The target is UPF0235 protein E6H02_09830, from the Terrabacteria group.

Target sequence: MKLLTGRMRVSVHVTPRARRAGIDRVEHNRFRVAVTAPPREGLANKAVVELLAEYFHVPRSRVRIIRGQAGRRKIVEISE

Starting antibody Fv, numbered sequentially along each chain: VH: QVQLQQSGAEVMKPGASVKISCKGTGYFSLFLPMEWVKQRPGHGLERIGEIIPAFGRTNYNEKFRGKATFTADKSSKTAYMQLSSLTSEDSAVYYCARDGVRLIALAYWGQGTSVTVSS VL: DVLMTQTPLSLPVSLGDQASISCRSSQSLLGFFDKDQLEWYLQKPGQSPKLLIYKASNRASGVPDRFSGSGSGTDFTLKISRVEAEDLGVYYCFQSKTDQPTFGGGTKLEIK

The predicted pose of the binder on its target:
């Protein structure tokens, strides 16, 4: 049981404009995420947040990109 | 959990149109495609096509182009399929289905909507 | 389009038998993340299809370990080690590699 912060930071490598969306957990804190959204107007970032929220069974508000918002390599924080 | 709830059975006349709904509940992502599948009595499964609700992108099996039209309402997490110019060959059970985010496979299926076209 | 050919079309068994169902695709299904994009679904009488196997060999949550998938590329097999009454129905393979995913024609598993 973990009561320290209720937060977890994961690294994410994003592939935009993929034919199919999906999440592959490579290591405990490292993910590959494919999204069908184009990399414009924050659509790819929004897709990444929504897919991770579904993956972790949390509301979208608990998933935030904290680093790498413009790049394909991102740090994402998930909070309880 | 993610669940898909479809609208009820329809009995229709030839030439009419029908619109079937599929509502997603739970932590349901709009960025995964919603698939539509047809099954005539005594026949196998046949993919009609898909829509990605977040931006309305559709991909139809060419056999169904002009027959089926997909739309979605993002605020209600509901996908729709309209079938036009109904004939007896459109009498079938229609399923919606969606990929699981972990599985990249049709992990979630609606209960099916029966459409009967009677002359 | 990718053609998906299932054999046999009908598979009569006695309860407790091993069953084996073949699915062949007209082109390789090796795709995203270097995984075969091949799935198996079971449709029991009067029910919606249910996912059994994804990425050729991975069991979906809640699927008993008597079900196993194998194969790669164009040739795939679903095996049921000891058929139970609840396993009866129609089995479909499905390719999700291309932008026009397709089902196989189905294999009906039924009692002799």
């Amino acid at each position: 049981m973990k009561l320290l912060t209720g937060r977890m930071r994961v690294s994410v490598h994003v592939t935009p404009r993929a034919r199919r969306a999906g999440i592959d957990r490579v290591e405990h804190n490292r993910f590959r995420v494919a999204v069908t959204a184009p990399p414009r107007e924050g659509l790819a970032n929004k897709a990444v947040v929504e897919l991770l929220a579904e993956y972790f069974h949390v509301p979208r508000s608990r998933v935030r990109i904290i680093r790498g918002q413009a790049g394909r390599r991102k740090i994402v924080e998930i909070s309880e | 959990q993610v669940q898909l709830q479809q609208s009820g059975a329809e009995v229709m006349k030839p030439g009419a149109s029908v619109k079937i709904s599929c509502k997603g509940t739970g932590y349901f992502s709009l960025f995964l495609p919603m698939e539509w599948v047809k099954q005539r009595p005594g026949h196998g499964l046949e993919r009609i096509g898909e829509i990605i609700p977040a931006f309305g992108r559709t991909n139809y099996n060419e056999k169904f182009r002009g027959k089926a039209t997909f739309t979605a309402d993002k605020s209600s997490k509901t996908a729709y399929m309209q079938l036009s110019s109904l004939t007896s060959e459109d009498s079938a059970v229609y399923y919606c289905a969606r990929d699981g985010v972990r599985l990249i496979a049709l992990a979630y299926w609606g209960q099916g909507t029966s459409v009967t076209v009677s002359s | 389009d990718v053609l998906m050919t299932q054999t046999p079309l009908s598979l009569p068994v006695s309860l407790g038998d091993q069953a084996s169902i073949s699915c062949r695709s007209s082109q390789s299904l090796l795709g995203f993340f270097d995984k075969d994009q091949l799935e198996w679904y079971l449709q029991k009488p009067g029910q919606s299809p249910k996912l059994l196997i994804y990425k050729a060999s991975n069991r979906a949550s809640g699927v008993p370990d008597r079900f196993s998938g194998s194969g790669s590329g164009t040739d795939f097999t679903l095996k049921i080690s000891r058929v139970e009454a609840e396993d009866l129905g129609v089995y479909y393979c499905f390719q999700s590699k291309t932008d026009q995913p397709t089902f196989g024609g189905g294999t009906k598993l039924e009692i002799k």

All structures and binding outcomes here are computed predictions, not experimental measurements.

## Candidate 1: heavy 100

Heavy p.Gly100Asn is predicted to make the binder far superior to the starting design. Neither residue makes steady target contact from this CDR-H3 position, but heavy Phe31 gains packing against target Leu43, and heavy Val101 against target Gly22. Replacing a flexible glycine may help settle the loop. This candidate becomes the running best.

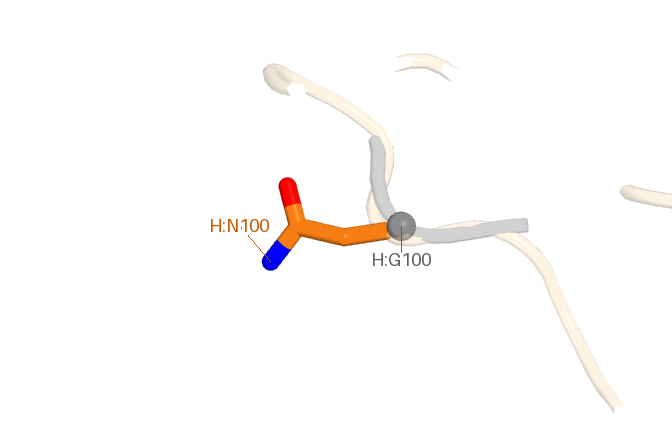
Heavy p.Gly100Asn, with the old residue gray and the new one orange; target residues, blue in other close-ups, are too distant to appear. Only one of the repeated predictions is pictured each time, with dashes for its possible hydrogen bonds; the discussion ignores those that don't recur across predictions.

## Candidate 2: heavy 27

The binder bearing heavy p.Tyr27Trp performs like the running best in the predictions. In CDR-H1, tyrosine lies against target His57, Val58 and Pro59, while tryptophan keeps only Pro59. The larger ring brings no apparent benefit, so tyrosine stays.

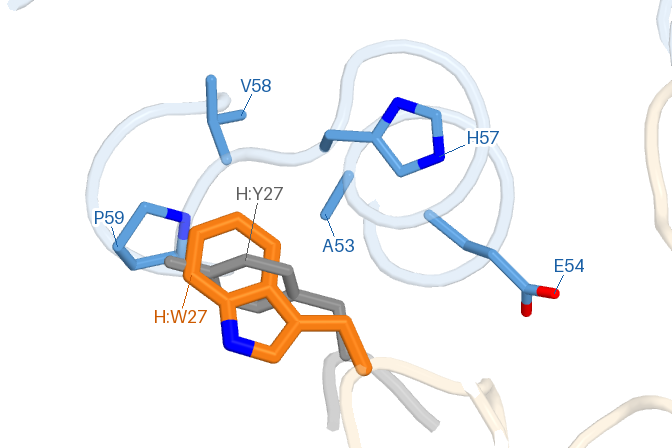
Heavy p.Tyr27Trp beside target His57, Val58 and Pro59.

## Candidate 3: heavy 55 and 105

With heavy p.Phe55Tyr + p.Ala105Thr, predicted binding stays put. The CDR-H2 tyrosine keeps target Ala37 and adds Pro38, while either residue at heavy 105 only grazes target Arg20. Losses elsewhere, including heavy Leu30's backbone hydrogen bond to target Glu50, may offset the added packing. Neither mutation is kept.

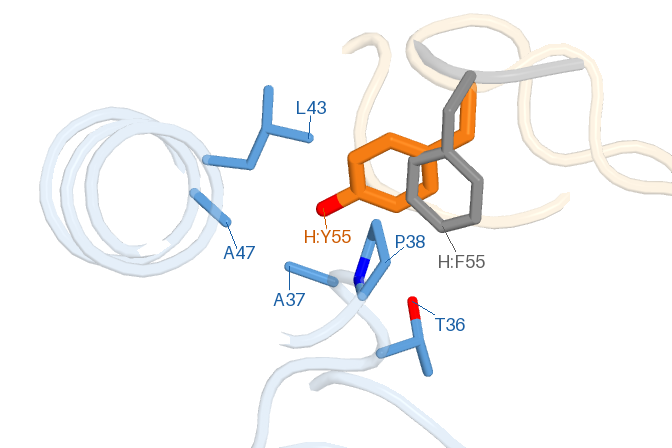
Heavy p.Phe55Tyr near target Thr36, Ala37 and Pro38.

## Candidate 4: heavy 104

With heavy p.Ile104Met, modelled binding improves over the running best. Both CDR-H3 residues pack against target Arg20 and Gly22 and make a backbone hydrogen bond to Arg20. The unchanged contacts leave the gain unexplained, though unbranched methionine may fit more comfortably. It carries forward.

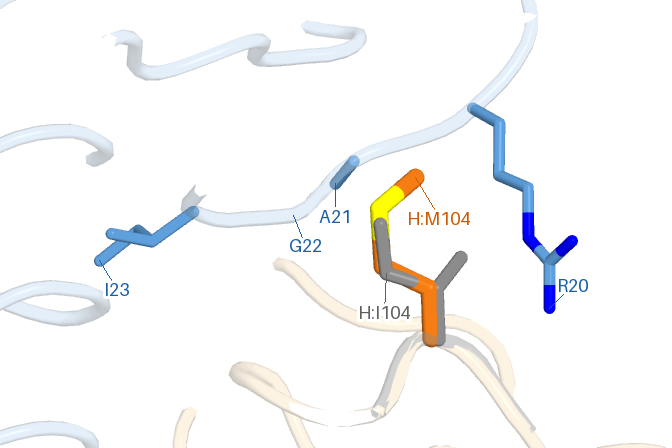
Heavy p.Ile104Met alongside target Arg20 through Ile23.

## Candidate 5: light 33

Light p.Phe33Leu is expected to make the binder far inferior to the running best. This CDR-L1 position touches target Asp24 and Arg32 either way. A flat ring may cover that strand surface better than a branched side chain does, and phenylalanine stays.

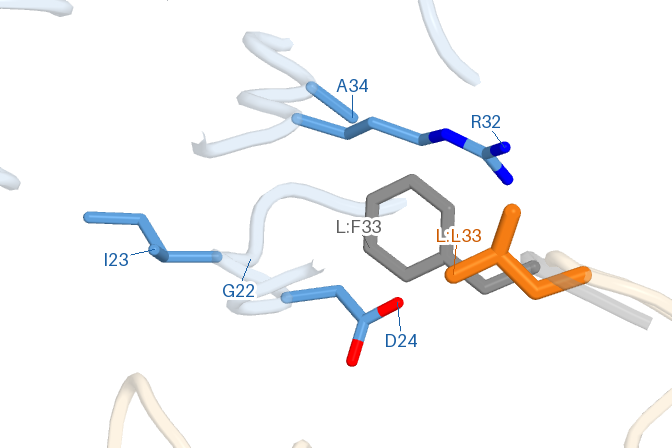
Light p.Phe33Leu beside target Asp24 and Arg32.

## Candidate 6: heavy 27 and 55

The binder bearing heavy p.Tyr27Ile + p.Phe55Leu is predicted to outperform the running best. Heavy Ile27 keeps target His57 and Val58 but releases Pro59, and heavy Leu55 keeps target Ala37 but releases Thr36. Meanwhile, heavy Ser29 gains a hydrogen bond to target Glu50, and heavy Phe31 reaches target Ala37. Smaller side chains may let CDR-H1 seat better, though neither mutation can take the credit alone. Both are kept.

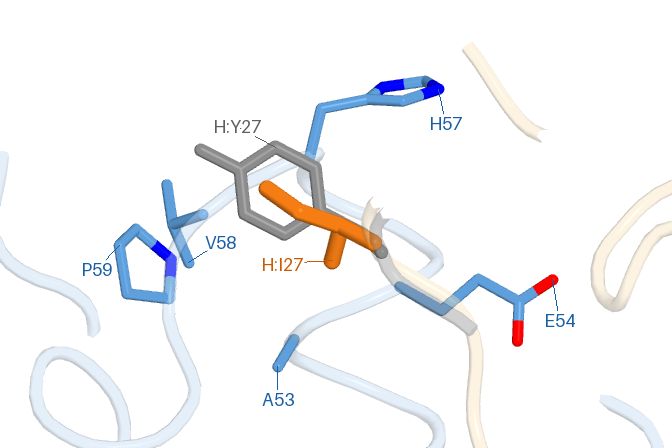
Heavy p.Tyr27Ile near target His57, Val58 and Pro59.

## Candidate 7: heavy 31

With heavy p.Phe31Asp, computed binding goes down sharply. The CDR-H1 ring covers target Ala37 and the helix residues Lys46, Ala47 and Glu50. Aspartate keeps only the Ala47 packing and brings a negative charge near Glu50, which loses its hydrogen bonds to heavy Ser29 and Leu30. Lost packing and repulsion probably both contribute, and the mutation is dropped.

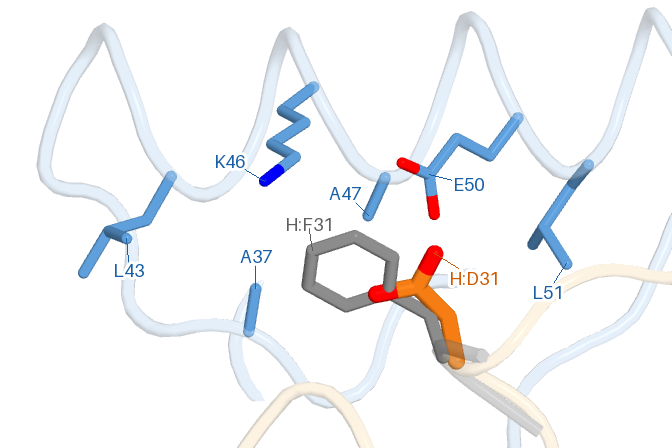
Heavy p.Phe31Asp beside target Lys46, Ala47 and Glu50.

## Candidate 8: light 33

For light p.Phe33Tyr, predicted binding holds steady. Tyrosine rests on target Asp24 and Arg32 just as phenylalanine does, suggesting that the ring matters and the hydroxyl adds little. The running best is unchanged.

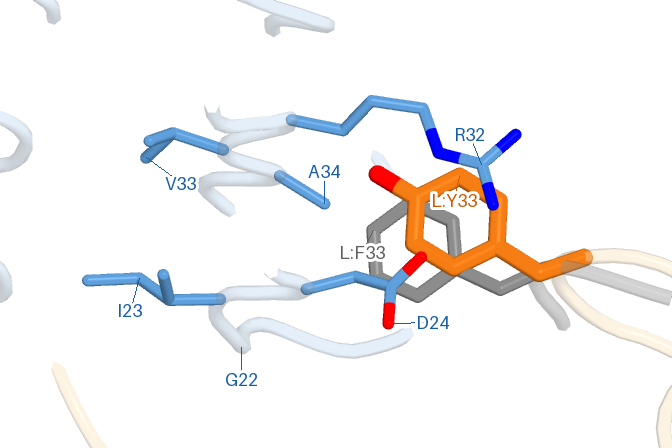
Light p.Phe33Tyr near target Asp24, Arg32 and Ala34.

## Candidate 9: heavy 31 and 98

Heavy p.Phe31Tyr + p.Arg98Tyr makes the modelled binder far inferior to the running best. Heavy Tyr31 keeps the helix contacts but loses target Ala37. At heavy 98 in CDR-H3, a salt bridge to target Glu54 gives way to a hydrogen bond and packing. Heavy Ser29 and Leu30 also lose their hydrogen bonds to target Glu50. The missing charge pair is a plausible cause, but the two effects cannot be separated. Both mutations are discarded.

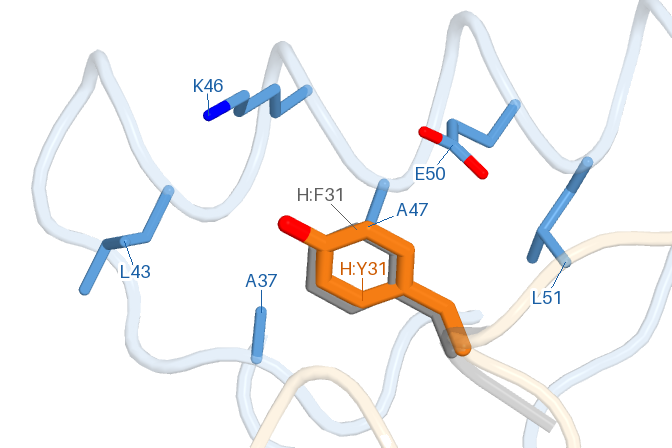
Heavy p.Phe31Tyr with target Ala37, Lys46, Ala47 and Glu50.

## Candidate 10: light 33

The binder bearing light p.Phe33Ile is predicted to underperform the running best. Isoleucine holds on to target Asp24 but loses Arg32. This again suggests an aromatic preference, although the contacts do not explain why leucine, which keeps both, fares worse still. Phenylalanine remains.

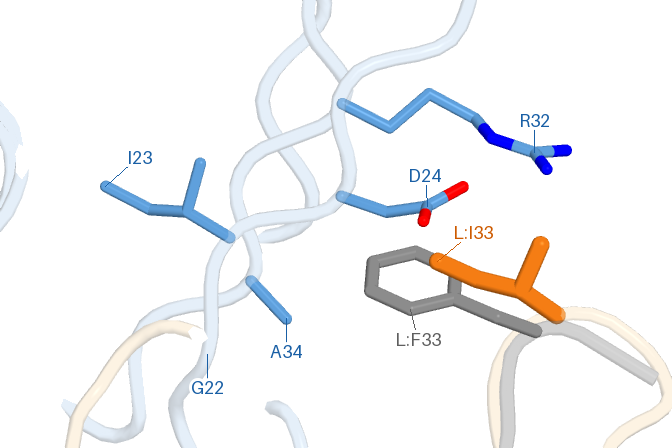
Light p.Phe33Ile with target Asp24 and Arg32.

## Candidate 11: light 98

With light p.Thr98Val, computed binding stays about level. In CDR-L3, threonine only brushes target Arg19, whereas valine makes a backbone hydrogen bond to it. Light Ser96 loses its backbone hydrogen bond to target Arg20, so the trade may be even. Threonine stays.

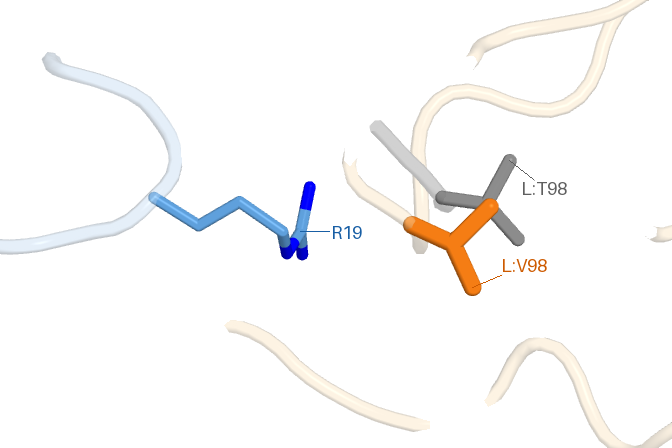
Light p.Thr98Val beside target Arg19.

## Candidate 12: heavy 28 and 57

For heavy p.Phe28Leu + p.Arg57His, expected binding holds steady. Leucine in CDR-H1 skims target Glu54 as phenylalanine does, and histidine in CDR-H2 gives up a faint contact with target Thr36. These side chains are only marginally engaged, which may explain the tie. Neither mutation carries forward.

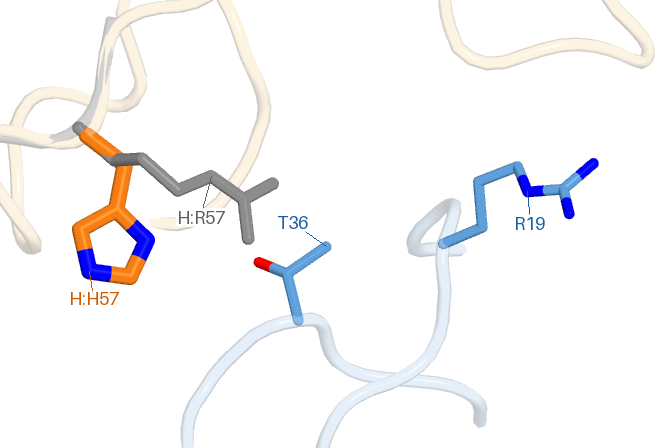
Heavy p.Arg57His with target Arg19 and Thr36.

## Candidate 13: heavy 28 and 33

Heavy p.Phe28Thr + p.Pro33Ala is predicted to make the binder superior to the running best. Where phenylalanine hardly meets the target helix, threonine packs against its Ala53 and Glu54. Heavy 33, also in CDR-H1, has no steady contact either way, though removing proline could relax the loop. Heavy Leu55 gains target Thr36, while heavy Ile27 loses target Val58. Either mutation or both may be responsible, and the pair is kept.

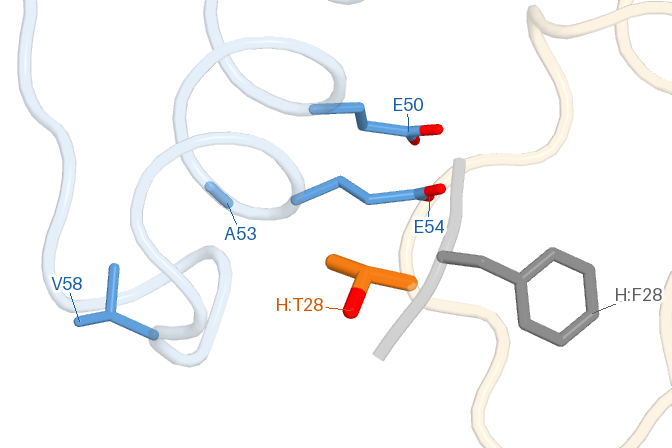
Heavy p.Phe28Thr beside target Glu50, Ala53 and Glu54.

## Candidate 14: light 99

The binder bearing light p.Asp99Ala is computed to perform like the running best. Both CDR-L3 residues lie against target Arg19, so this contact does not seem to need a negative charge. Aspartate stays.

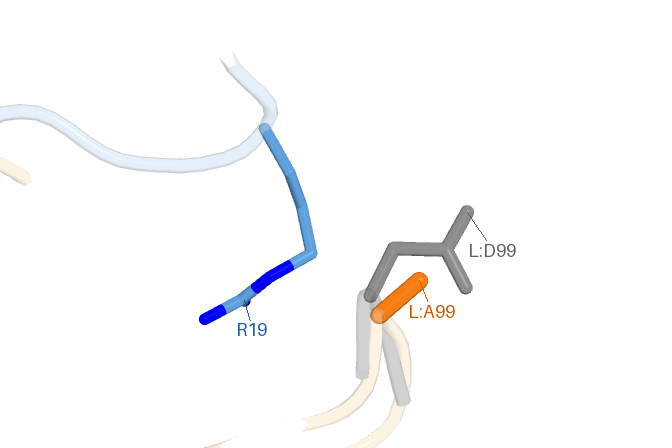
Light p.Asp99Ala next to target Arg19.

## Candidate 15: heavy 32

With heavy p.Leu32Pro, predicted binding falls steeply. Leucine spans target Ala21 and Leu51, whereas proline scarcely reaches Ala21. Heavy Thr28 and Ser29 also lose their packing against the helix. Proline probably both removes a hydrophobic anchor and distorts CDR-H1, and it is dropped.

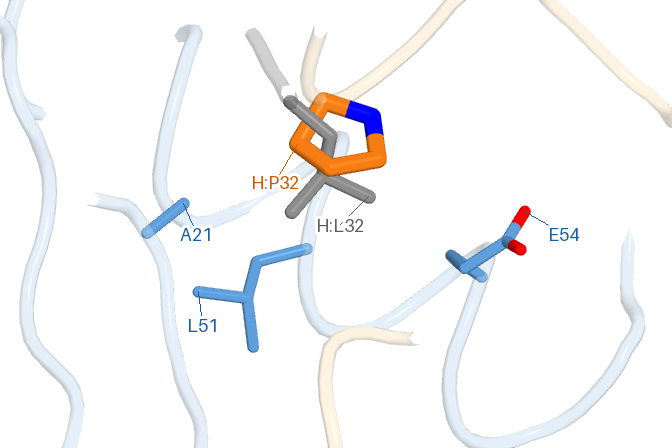
Heavy p.Leu32Pro with target Ala21, Leu51 and Glu54.

## Candidate 16: heavy 55

For heavy p.Leu55Gln, modelled binding is about unchanged. Glutamine keeps the packing against target Thr36 and Ala37, loses Leu43 and adds a hydrogen bond to Thr36. The polar contact may make up for the hydrophobic one. Leucine remains.

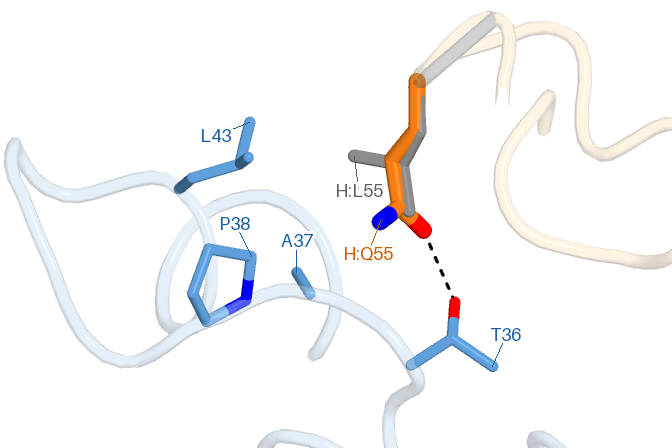
Heavy p.Leu55Gln near target Thr36, Ala37 and Leu43.

## Candidate 17: light 96

Light p.Ser96Arg is expected to make the binder far inferior to the running best. This CDR-L3 serine hydrogen-bonds to target Arg20 through both backbone and side chain, while arginine finds no steady contact. The pose shifts, and heavy Asp99 loses its salt bridge to Arg20. A bulky positive residue probably cannot share the site with the target's arginine. Serine stays.

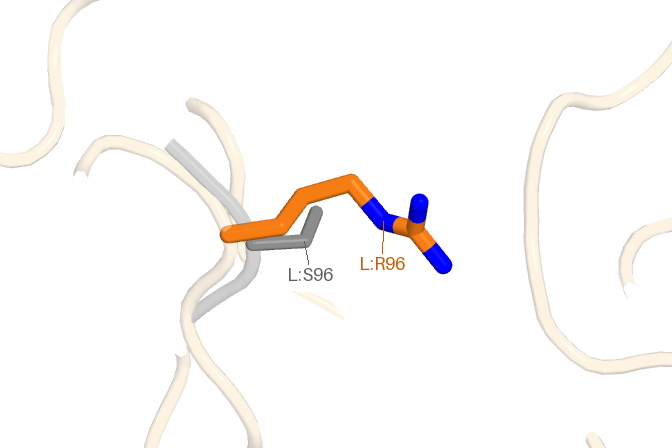
Light p.Ser96Arg, with the old binder overlaid on the new pose and no target residue near enough to draw.

## What this target wants

The overall best is candidate 13, predicted to bind far better than the start, with a confidently modelled interface. It carries heavy p.Tyr27Ile + p.Phe28Thr + p.Pro33Ala + p.Phe55Leu + p.Gly100Asn + p.Ile104Met, and its light chain is unchanged.

Final sequence: VH: QVQLQQSGAEVMKPGASVKISCKGTGITSLFLAMEWVKQRPGHGLERIGEIIPALGRTNYNEKFRGKATFTADKSSKTAYMQLSSLTSEDSAVYYCARDNVRLMALAYWGQGTSVTVSS VL: DVLMTQTPLSLPVSLGDQASISCRSSQSLLGFFDKDQLEWYLQKPGQSPKLLIYKASNRASGVPDRFSGSGSGTDFTLKISRVEAEDLGVYYCFQSKTDQPTFGGGTKLEIK

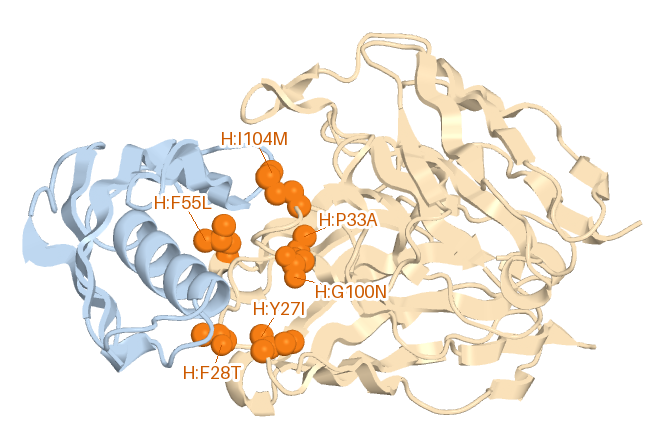
The final complex, with the target pale blue, the binder pale orange and side chains that differ from the start as orange spheres.

Along the target helix, the predictions favor hydrophobic anchors supported by polar contacts. Heavy Phe31 covers target Lys46, Ala47 and Glu50, and heavy Leu32 bridges target Ala21 and Leu51. Heavy Ser29 and Leu30 hydrogen-bond to target Glu50, while heavy Arg98 pairs with target Glu54.

Around target Arg20, they favor acidic and small polar partners: heavy Asp99, light Glu39 and light Ser96, with methionine preferred over isoleucine at heavy 104. On the neighboring strands, heavy Val101 bonds backbone to backbone with target Ile23, and light 33 does best with an aromatic ring over target Asp24 and Arg32. Asparagine is strongly preferred to glycine at heavy 100, even without steady contact. Heavy 55 and light 98 and 99 appear more forgiving.

The predictions argue against a negative charge at heavy 31, proline at heavy 32, leucine or isoleucine at light 33, arginine at light 96, and tyrosines placed together at heavy 31 and 98.